The target is a bacterial DUF2703 domain-containing protein: MADSKKIIIEFLHTDLSRCIRCQMSEVSLEASLKHLDQAIQELGLNVTVKKIPIVTKEAAKKRGFTTSPTIKINGRDIEEIIHGSPRHTKSYCGSCSAVCQEDTECRTFFYDGKTYGYIPRKMIVEAIKKLYPQTKKSSD

The starting binder is a nanobody, numbered sequentially along its chain: EVQLVESGGGLVQAGGSLRLFCAASGFTVSDYDMAWLRQAPGKRREWVALIEDDGTTFYADSVKDRFTISRDNAKNTVSLQMNSLKPEDTAIYFCARMGPEDNYLWGQGTQVTVSS

Modelled complex:
Amino acid sequence: MADSKKIIIEFLHTDLSRCIRCQMSEVSLEASLKHLDQAIQELGLNVTVKKIPIVTKEAAKKRGFTTSPTIKINGRDIEEIIHGSPRHTKSYCGSCSAVCQEDTECRTFFYDGKTYGYIPRKMIVEAIKKLYPQTKKSSD
Amino acid sequence: EVQLVESGGGLVQAGGSLRLFCAASGFTVSDYDMAWLRQAPGKRREWVALIEDDGTTFYADSVKDRFTISRDNAKNTVSLQMNSLKPEDTAIYFCARMGPEDNYLWGQGTQVTVSS
Repeated sequence: MADSKKIIIEFLHTDLSRCIRCQMSEVSLEASLKHLDQAIQELGLNVTVKKIPIVTKEAAKKRGFTTSPTIKINGRDIEEIIHGSPRHTKSYCGSCSAVCQEDTECRTFFYDGKTYGYIPRKMIVEAIKKLYPQTKKSSD
Repeated sequence: EVQLVESGGGLVQAGGSLRLFCAASGFTVSDYDMAWLRQAPGKRREWVALIEDDGTTFYADSVKDRFTISRDNAKNTVSLQMNSLKPEDTAIYFCARMGPEDNYLWGQGTQVTVSS
């Protein structure tokens, strides 16, 4: 059984030097953890972030990586946590196509009535708050 | 036209200060999350600071307590006050709009060079 105080965040992305959507999602991830820093400390939560570059078709197949970027928290896709199911809505993105040679690998994210080409910070914060409800009190 | 134009870069001695400006046209900066990023030679672009549409700010650890992002809604600008500059801060600095949909935007950048 995984430690209930352990948060494992996996950020799966294409080449950050070429993928602006991935760069923006990385900013969102880092900002979300800074936003939650006090709550994480007060609750004794142990956060591990794994930034996983997917730069070949073989690596993508091995990890089941179909759209970029992807965040999983304790193994669950962020859209599953927020919406109850993964959506994996796609849009064309030349940088993803150049890496994986599949024209539909850029992912969009629906959050708060809007569609994003990157993973918004507030979506990450809400996902963590849903998994660890005590963080709602400290971060509101 | 929707665009961002950065200015205020230049050459400064280590320990000095510089203020960068980002002028936005074609949209209202307070409707978006706005960021500063930077790219040093041979390195990938990295984020520096973020100001969200609600005014909340975040900073990279490498610049925390030295840099301040702010917004002037009347002038529709975002700025970055950089204090206690180090040679490691040498980079092209970019202002970026981070917002809804696939409409992220950034300008051409402004060069900051910090000499020892």

All structures and effects on binding here are computed rather than measured, and reflect how a structure prediction model judges the interface.

Would E101→G, in the binder's CDR3, hurt how it sticks to the target? No, it is predicted to help. The glutamate hydrogen-bonds through its backbone to the backbone of target T115, in a strand. Glycine keeps that link and also reaches the backbone of target G117, while binder D102 gains a backbone hydrogen bond to target R21. These links need no side chain at 101, and glycine's flexibility may let the loop settle more comfortably. This mutant becomes the parent, the design on which further mutations are made.

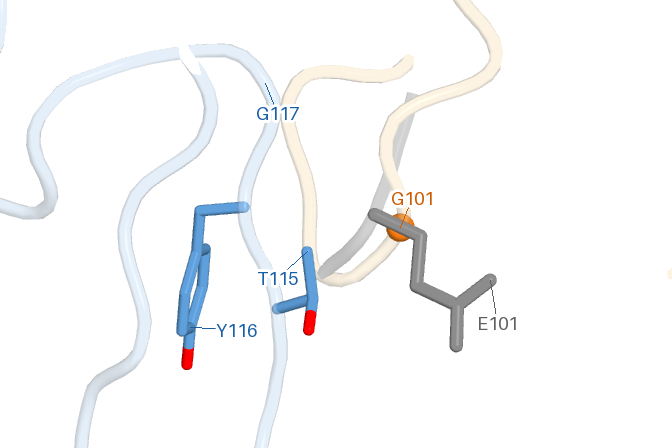
E101→G beside target T115, Y116 and G117, with the old side chain in gray, the new one in orange and target residues in blue. Here and below, any dashes link polar atoms that lie close in one sampled model; only those that persist from model to model count as bonds in the text.

Would you expect L50→D, in CDR2, to destabilise the complex? Yes, the complex is likely destabilised. The leucine only grazes target V27, and the aspartate only grazes target M24 and Y118, but binder M98 also loses its packing on Y118. A charge without a partner probably sits badly next to this largely nonpolar patch. The parent keeps L50.

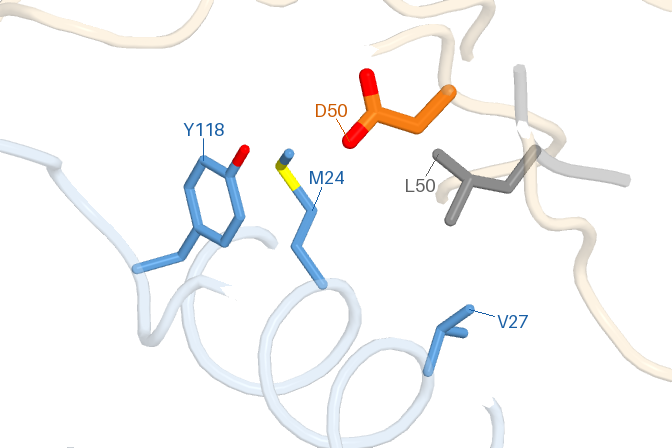
L50→D with target M24, V27 and Y118.

Suppose the budget covers only mutants that improve binding. Does G99→F qualify? It doesn't; predicted binding falls sharply. In the parent, this CDR3 glycine lies in light contact with target Y116 and Y118. Phenylalanine packs against target K114 and Y116, yet the added contact brings no benefit. The loop may need glycine's small size or backbone freedom here, and G99 stays.

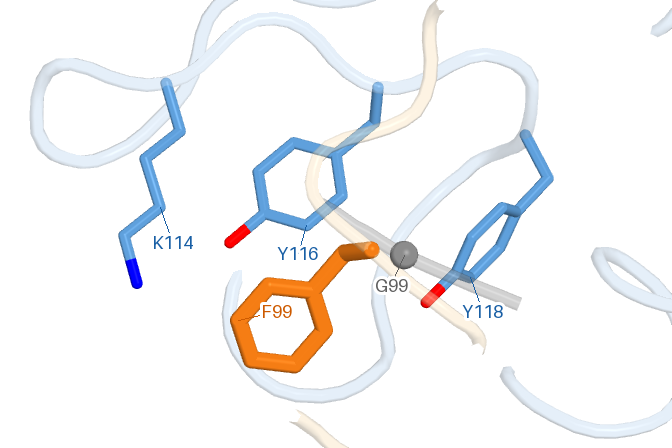
G99→F with target K114, Y116 and Y118.

Would the binder bind better or worse after E52→D? Better, according to the prediction. The CDR2 glutamate packs on R121, in a target helix, and forms a salt bridge with it. Aspartate gives up the packing but keeps the bridge. Elsewhere, binder W47 gains packing on target A31, and binder D102 loses its backbone hydrogen bond to target R21. The shorter acid may hold the arginine at a distance that suits the surrounding interface. D52 joins G101 in the parent.

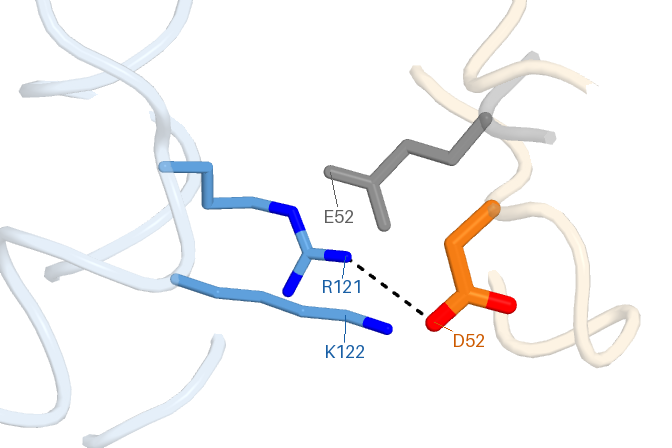
E52→D with target R121 and K122.

Does G99→I make the association less stable? Yes, the modelled association is far less stable. In the current parent, the backbone of G99 hydrogen-bonds to target Y118. Isoleucine loses that bond and merely brushes target Y116 and Y118, while binder G101 loses its backbone link to target G117. As with phenylalanine, a side chain here seems to disturb how CDR3 lies against the target. The mutation is dropped.

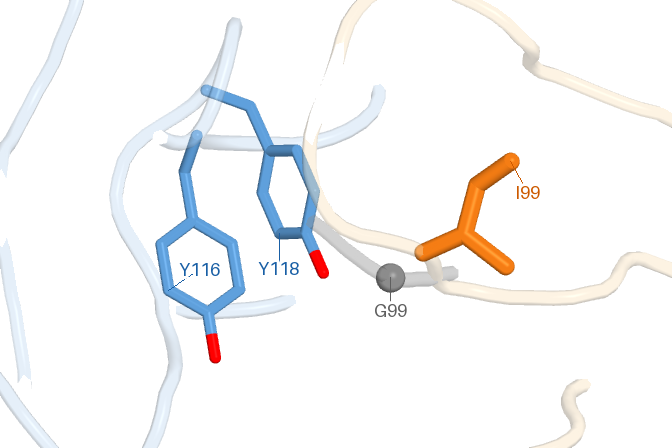
G99→I with target Y116 and Y118.

Would D102→S weaken the binder's hold? No, it likely has no real effect. The CDR3 aspartate forms a salt bridge with R21 on a target helix, whereas serine hardly reaches that arginine. The bridge therefore appears to contribute little, perhaps because water competes well for both charges. With nothing gained, the parent retains D102.

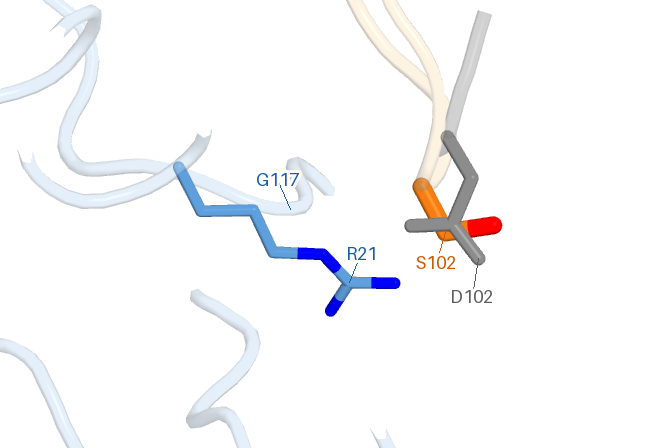
D102→S with target R21 and G117.

Would you expect D52→N + Y59→H + G99→T to destabilise the complex? Yes, it is predicted to be greatly destabilised. In the parent, D52 bridges to target R121, Y59 in CDR2 lightly touches target K34, and G99 hydrogen-bonds to target Y118. The mutant cannot be placed on the target with confidence, so its contacts are unknown. Removing the charge at 52 and adding a side chain at 99 are both plausible causes, but the three mutations cannot be separated. None is kept.

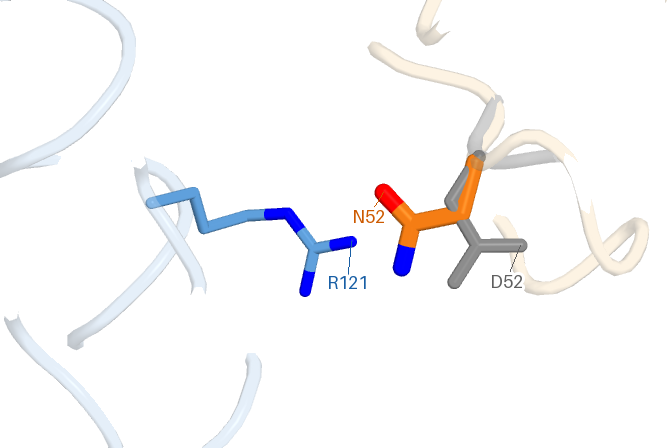
D52→N with target R121, shown with the mutant laid onto the parent's pose.

If only stronger binders are worth making, does G101→K + D102→H + Y104→I in CDR3 qualify? It doesn't; computed binding goes down. Lysine keeps the backbone links to target T115 and G117. Histidine trades the salt bridge with target R21 for a backbone hydrogen bond, and packs on target S91. Y104 packs across target I20, R21, M24, G117 and Y118 and hydrogen-bonds to R21, whereas isoleucine just skims I20.

The binder also shifts. Its D33, L37 and D54 gain contacts with target Y118, I20 and R121 respectively, but its R44 loses a salt bridge to target E26, and its W47 comes away from target E30 and A31. Losing the broad aromatic contact could explain the decline, though this mutant does not isolate it. The parent is unchanged.

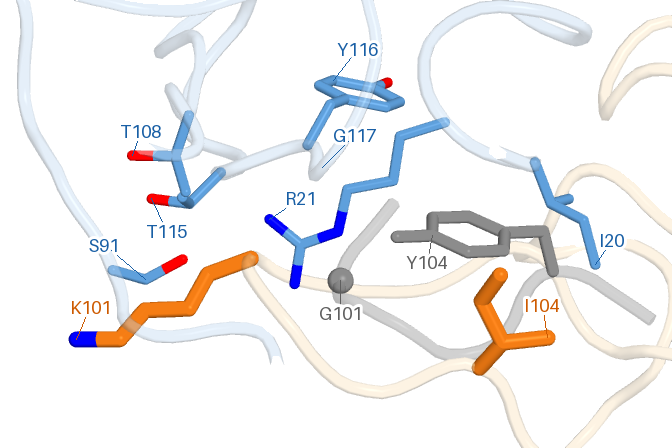
G101→K and Y104→I with target I20, R21, S91, T115, Y116 and G117.

Would the binder bind better or worse after G101→E, which restores the starting residue? Worse, the prediction suggests. This time glutamate keeps the backbone hydrogen bonds to both target T115 and G117, so the contacts do not explain the difference. Glycine's advantage may lie in the loop shape it permits rather than in any particular bond. G101 stays.

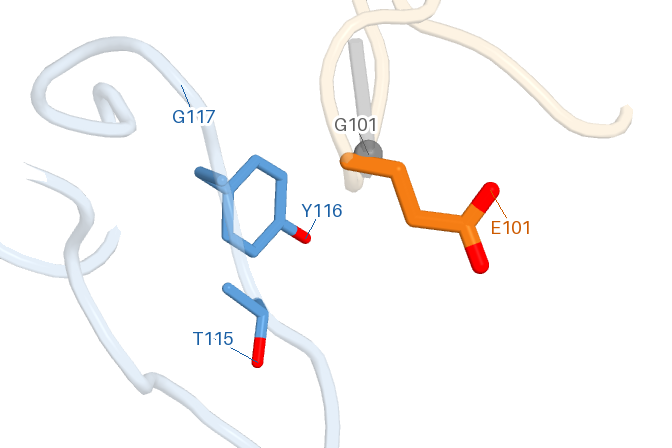
G101→E with target T115, Y116 and G117.

Does T56→S + F58→D + A96→T make the association less stable? No, it is predicted to become more stable. In CDR2, F58 packs on K34 and H35 of a target helix. Aspartate preserves that packing and adds hydrogen bonds to H35, including its backbone. Neither T56 nor A96 has a steady target contact, while S56 now grazes target H35 and T96, in CDR3, grazes target M24. Binder L50 gains packing on target R121, although binder D61 comes close to the like-charged target D37.

An acid suits a polar lysine and histidine surface, making D58 a plausible contributor, but the gain belongs to the set. All three mutations enter the parent.

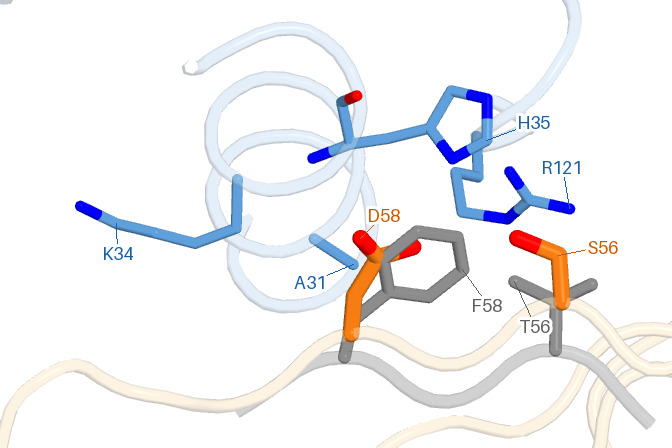
F58→D and T56→S with target A31, K34, H35 and R121.

Would D53→E + D58→I + P100→V hurt how the binder sticks? Yes, it is predicted to hurt badly. At CDR2 position 53, the salt bridge switches from target K122 to K114. I58 packs on target A31, K34 and R121 but has no hydrogen bonds to H35. In CDR3, proline packs on target K114 and Y116, while valine holds only K114. Binder Y104 also loses its packing on target Y118, and binder D61 moves away from target D37. Lost polar contacts and a less constrained CDR3 could both matter, so no single mutation takes the blame. All are discarded.

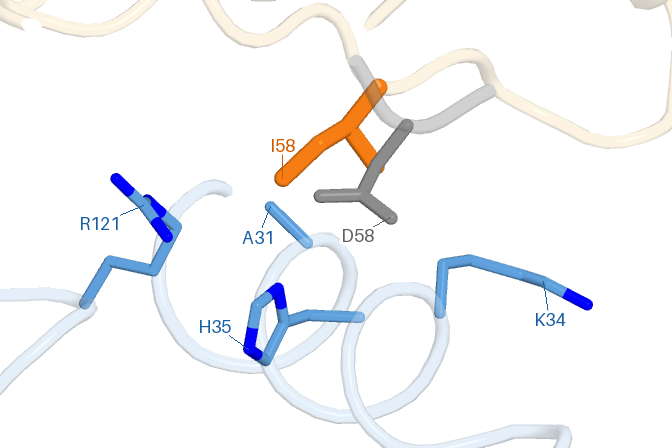
D58→I with target A31, K34, H35 and R121.

Would you expect M98→D to destabilise the complex? Yes, and the predicted loss is large. This CDR3 methionine packs on target M24, V27 and Y118, and aspartate retains only Y118. Further away, binder D58 loses its packing on target K34 and its bond to the H35 backbone, and binder Y104 stops packing on target R21. A short, charged side chain probably cannot fill this hydrophobic site and is costly to bury there. M98 remains.

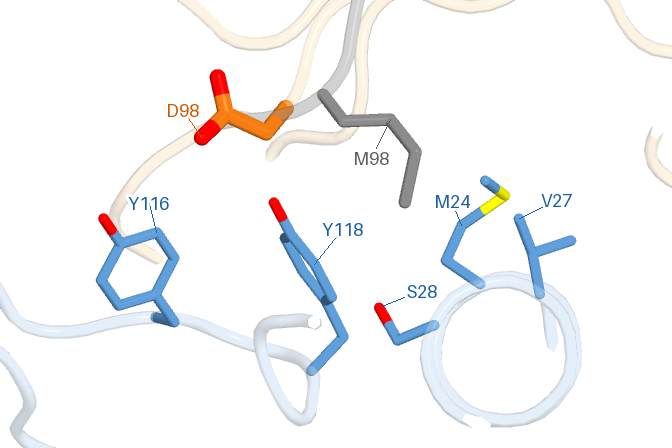
M98→D with target M24, V27, S28, Y116 and Y118.

With a budget for improved binders only, does Y104→F qualify? It doesn't; predicted binding is flat. Phenylalanine preserves the packing on target I20, R21, M24, G117 and Y118, and loses the hydrogen bond that tyrosine makes in this parent to the G117 backbone. The ring thus seems to do the useful work, with the hydroxyl dispensable. The parent keeps Y104.

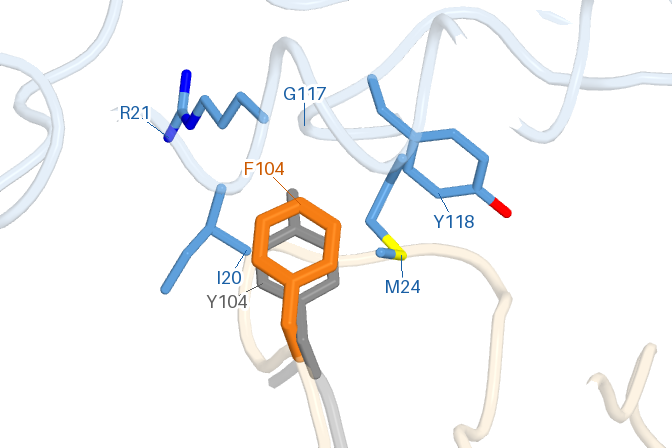
Y104→F with target I20, R21, M24, G117 and Y118.

Would the binder bind better or worse after D52→E, a return to the starting residue? Worse, as modelled. Either acid bridges to target R121, but with glutamate, binder D33 in CDR1 loses its own bridge to that arginine. Binder D58 exchanges packing on target K34 for A31, and binder T96 gains packing on target M24. Aspartate has now come out ahead in two backgrounds, suggesting that its shorter reach fits better around R121. D52 is retained.

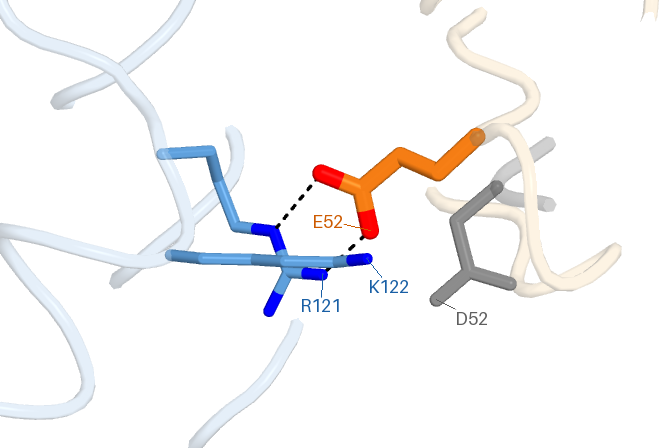
D52→E with target R121 and K122.

Does Y59→D + T96→W + G99→L make the association less stable? Yes, it is computed to be far less stable. Position 59 only brushes target K34 with either residue. Tryptophan turns a light touch on target M24 into packing on Q23 and M24, and binder Y104 gains a hydrogen bond to target R21. However, L99 loses the backbone hydrogen bond to target Y118 and just grazes M24 and Y118, while binder G101 loses its link to target G117. The resemblance to G99→I makes position 99 a likely cause, though the other mutations may contribute. The parent stands.

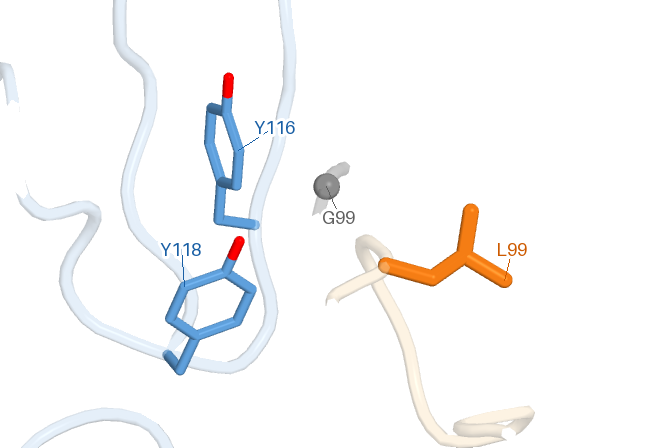
G99→L with target Y116 and Y118.

The best design overall carries E52→D + T56→S + F58→D + A96→T + E101→G, and is predicted to bind far better than the start, with a confidently modelled interface: EVQLVESGGGLVQAGGSLRLFCAASGFTVSDYDMAWLRQAPGKRREWVALIDDDGSTDYADSVKDRFTISRDNAKNTVSLQMNSLKPEDTAIYFCTRMGPGDNYLWGQGTQVTVSS

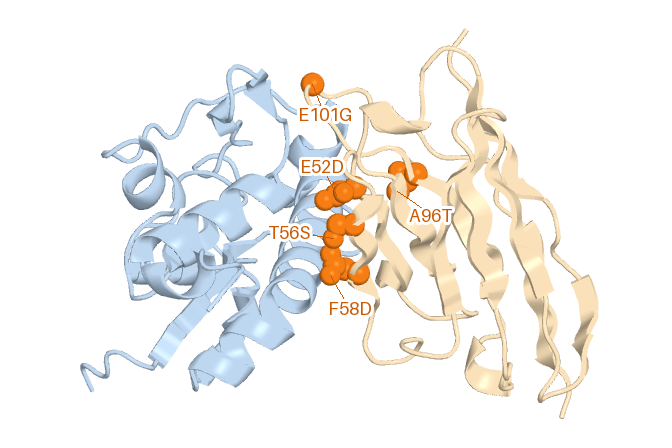
The final complex, with the target in pale blue, the binder in pale orange and side chains that differ from the start as orange spheres.

Against this target, the predictions favor a CDR3 whose backbone lies closely along target T115 to Y118, with glycine at binder positions 99 and 101 flanking P100. They favor hydrophobic M98 against target M24, V27 and Y118, and an aromatic ring at binder 104, either tyrosine or phenylalanine, across target I20, R21 and M24. The salt bridge from binder D102 appears optional.

On the target's basic surface, the predictions favor aspartate over glutamate at binder 52, sharing target R121 with binder D33, while binder D53 pairs with target K122. Binder D58 against target K34 and H35 is favored as part of a set with S56 and T96. The framework also takes part, with W47 on the helix from target V27 to K34, and R44 and D61 bridging to target E26 and K34, though none of these was mutated. The changes the predictions most clearly warn against are a bulky side chain at binder 99, an acid at 98 or 50, and glutamate at 52 or 101.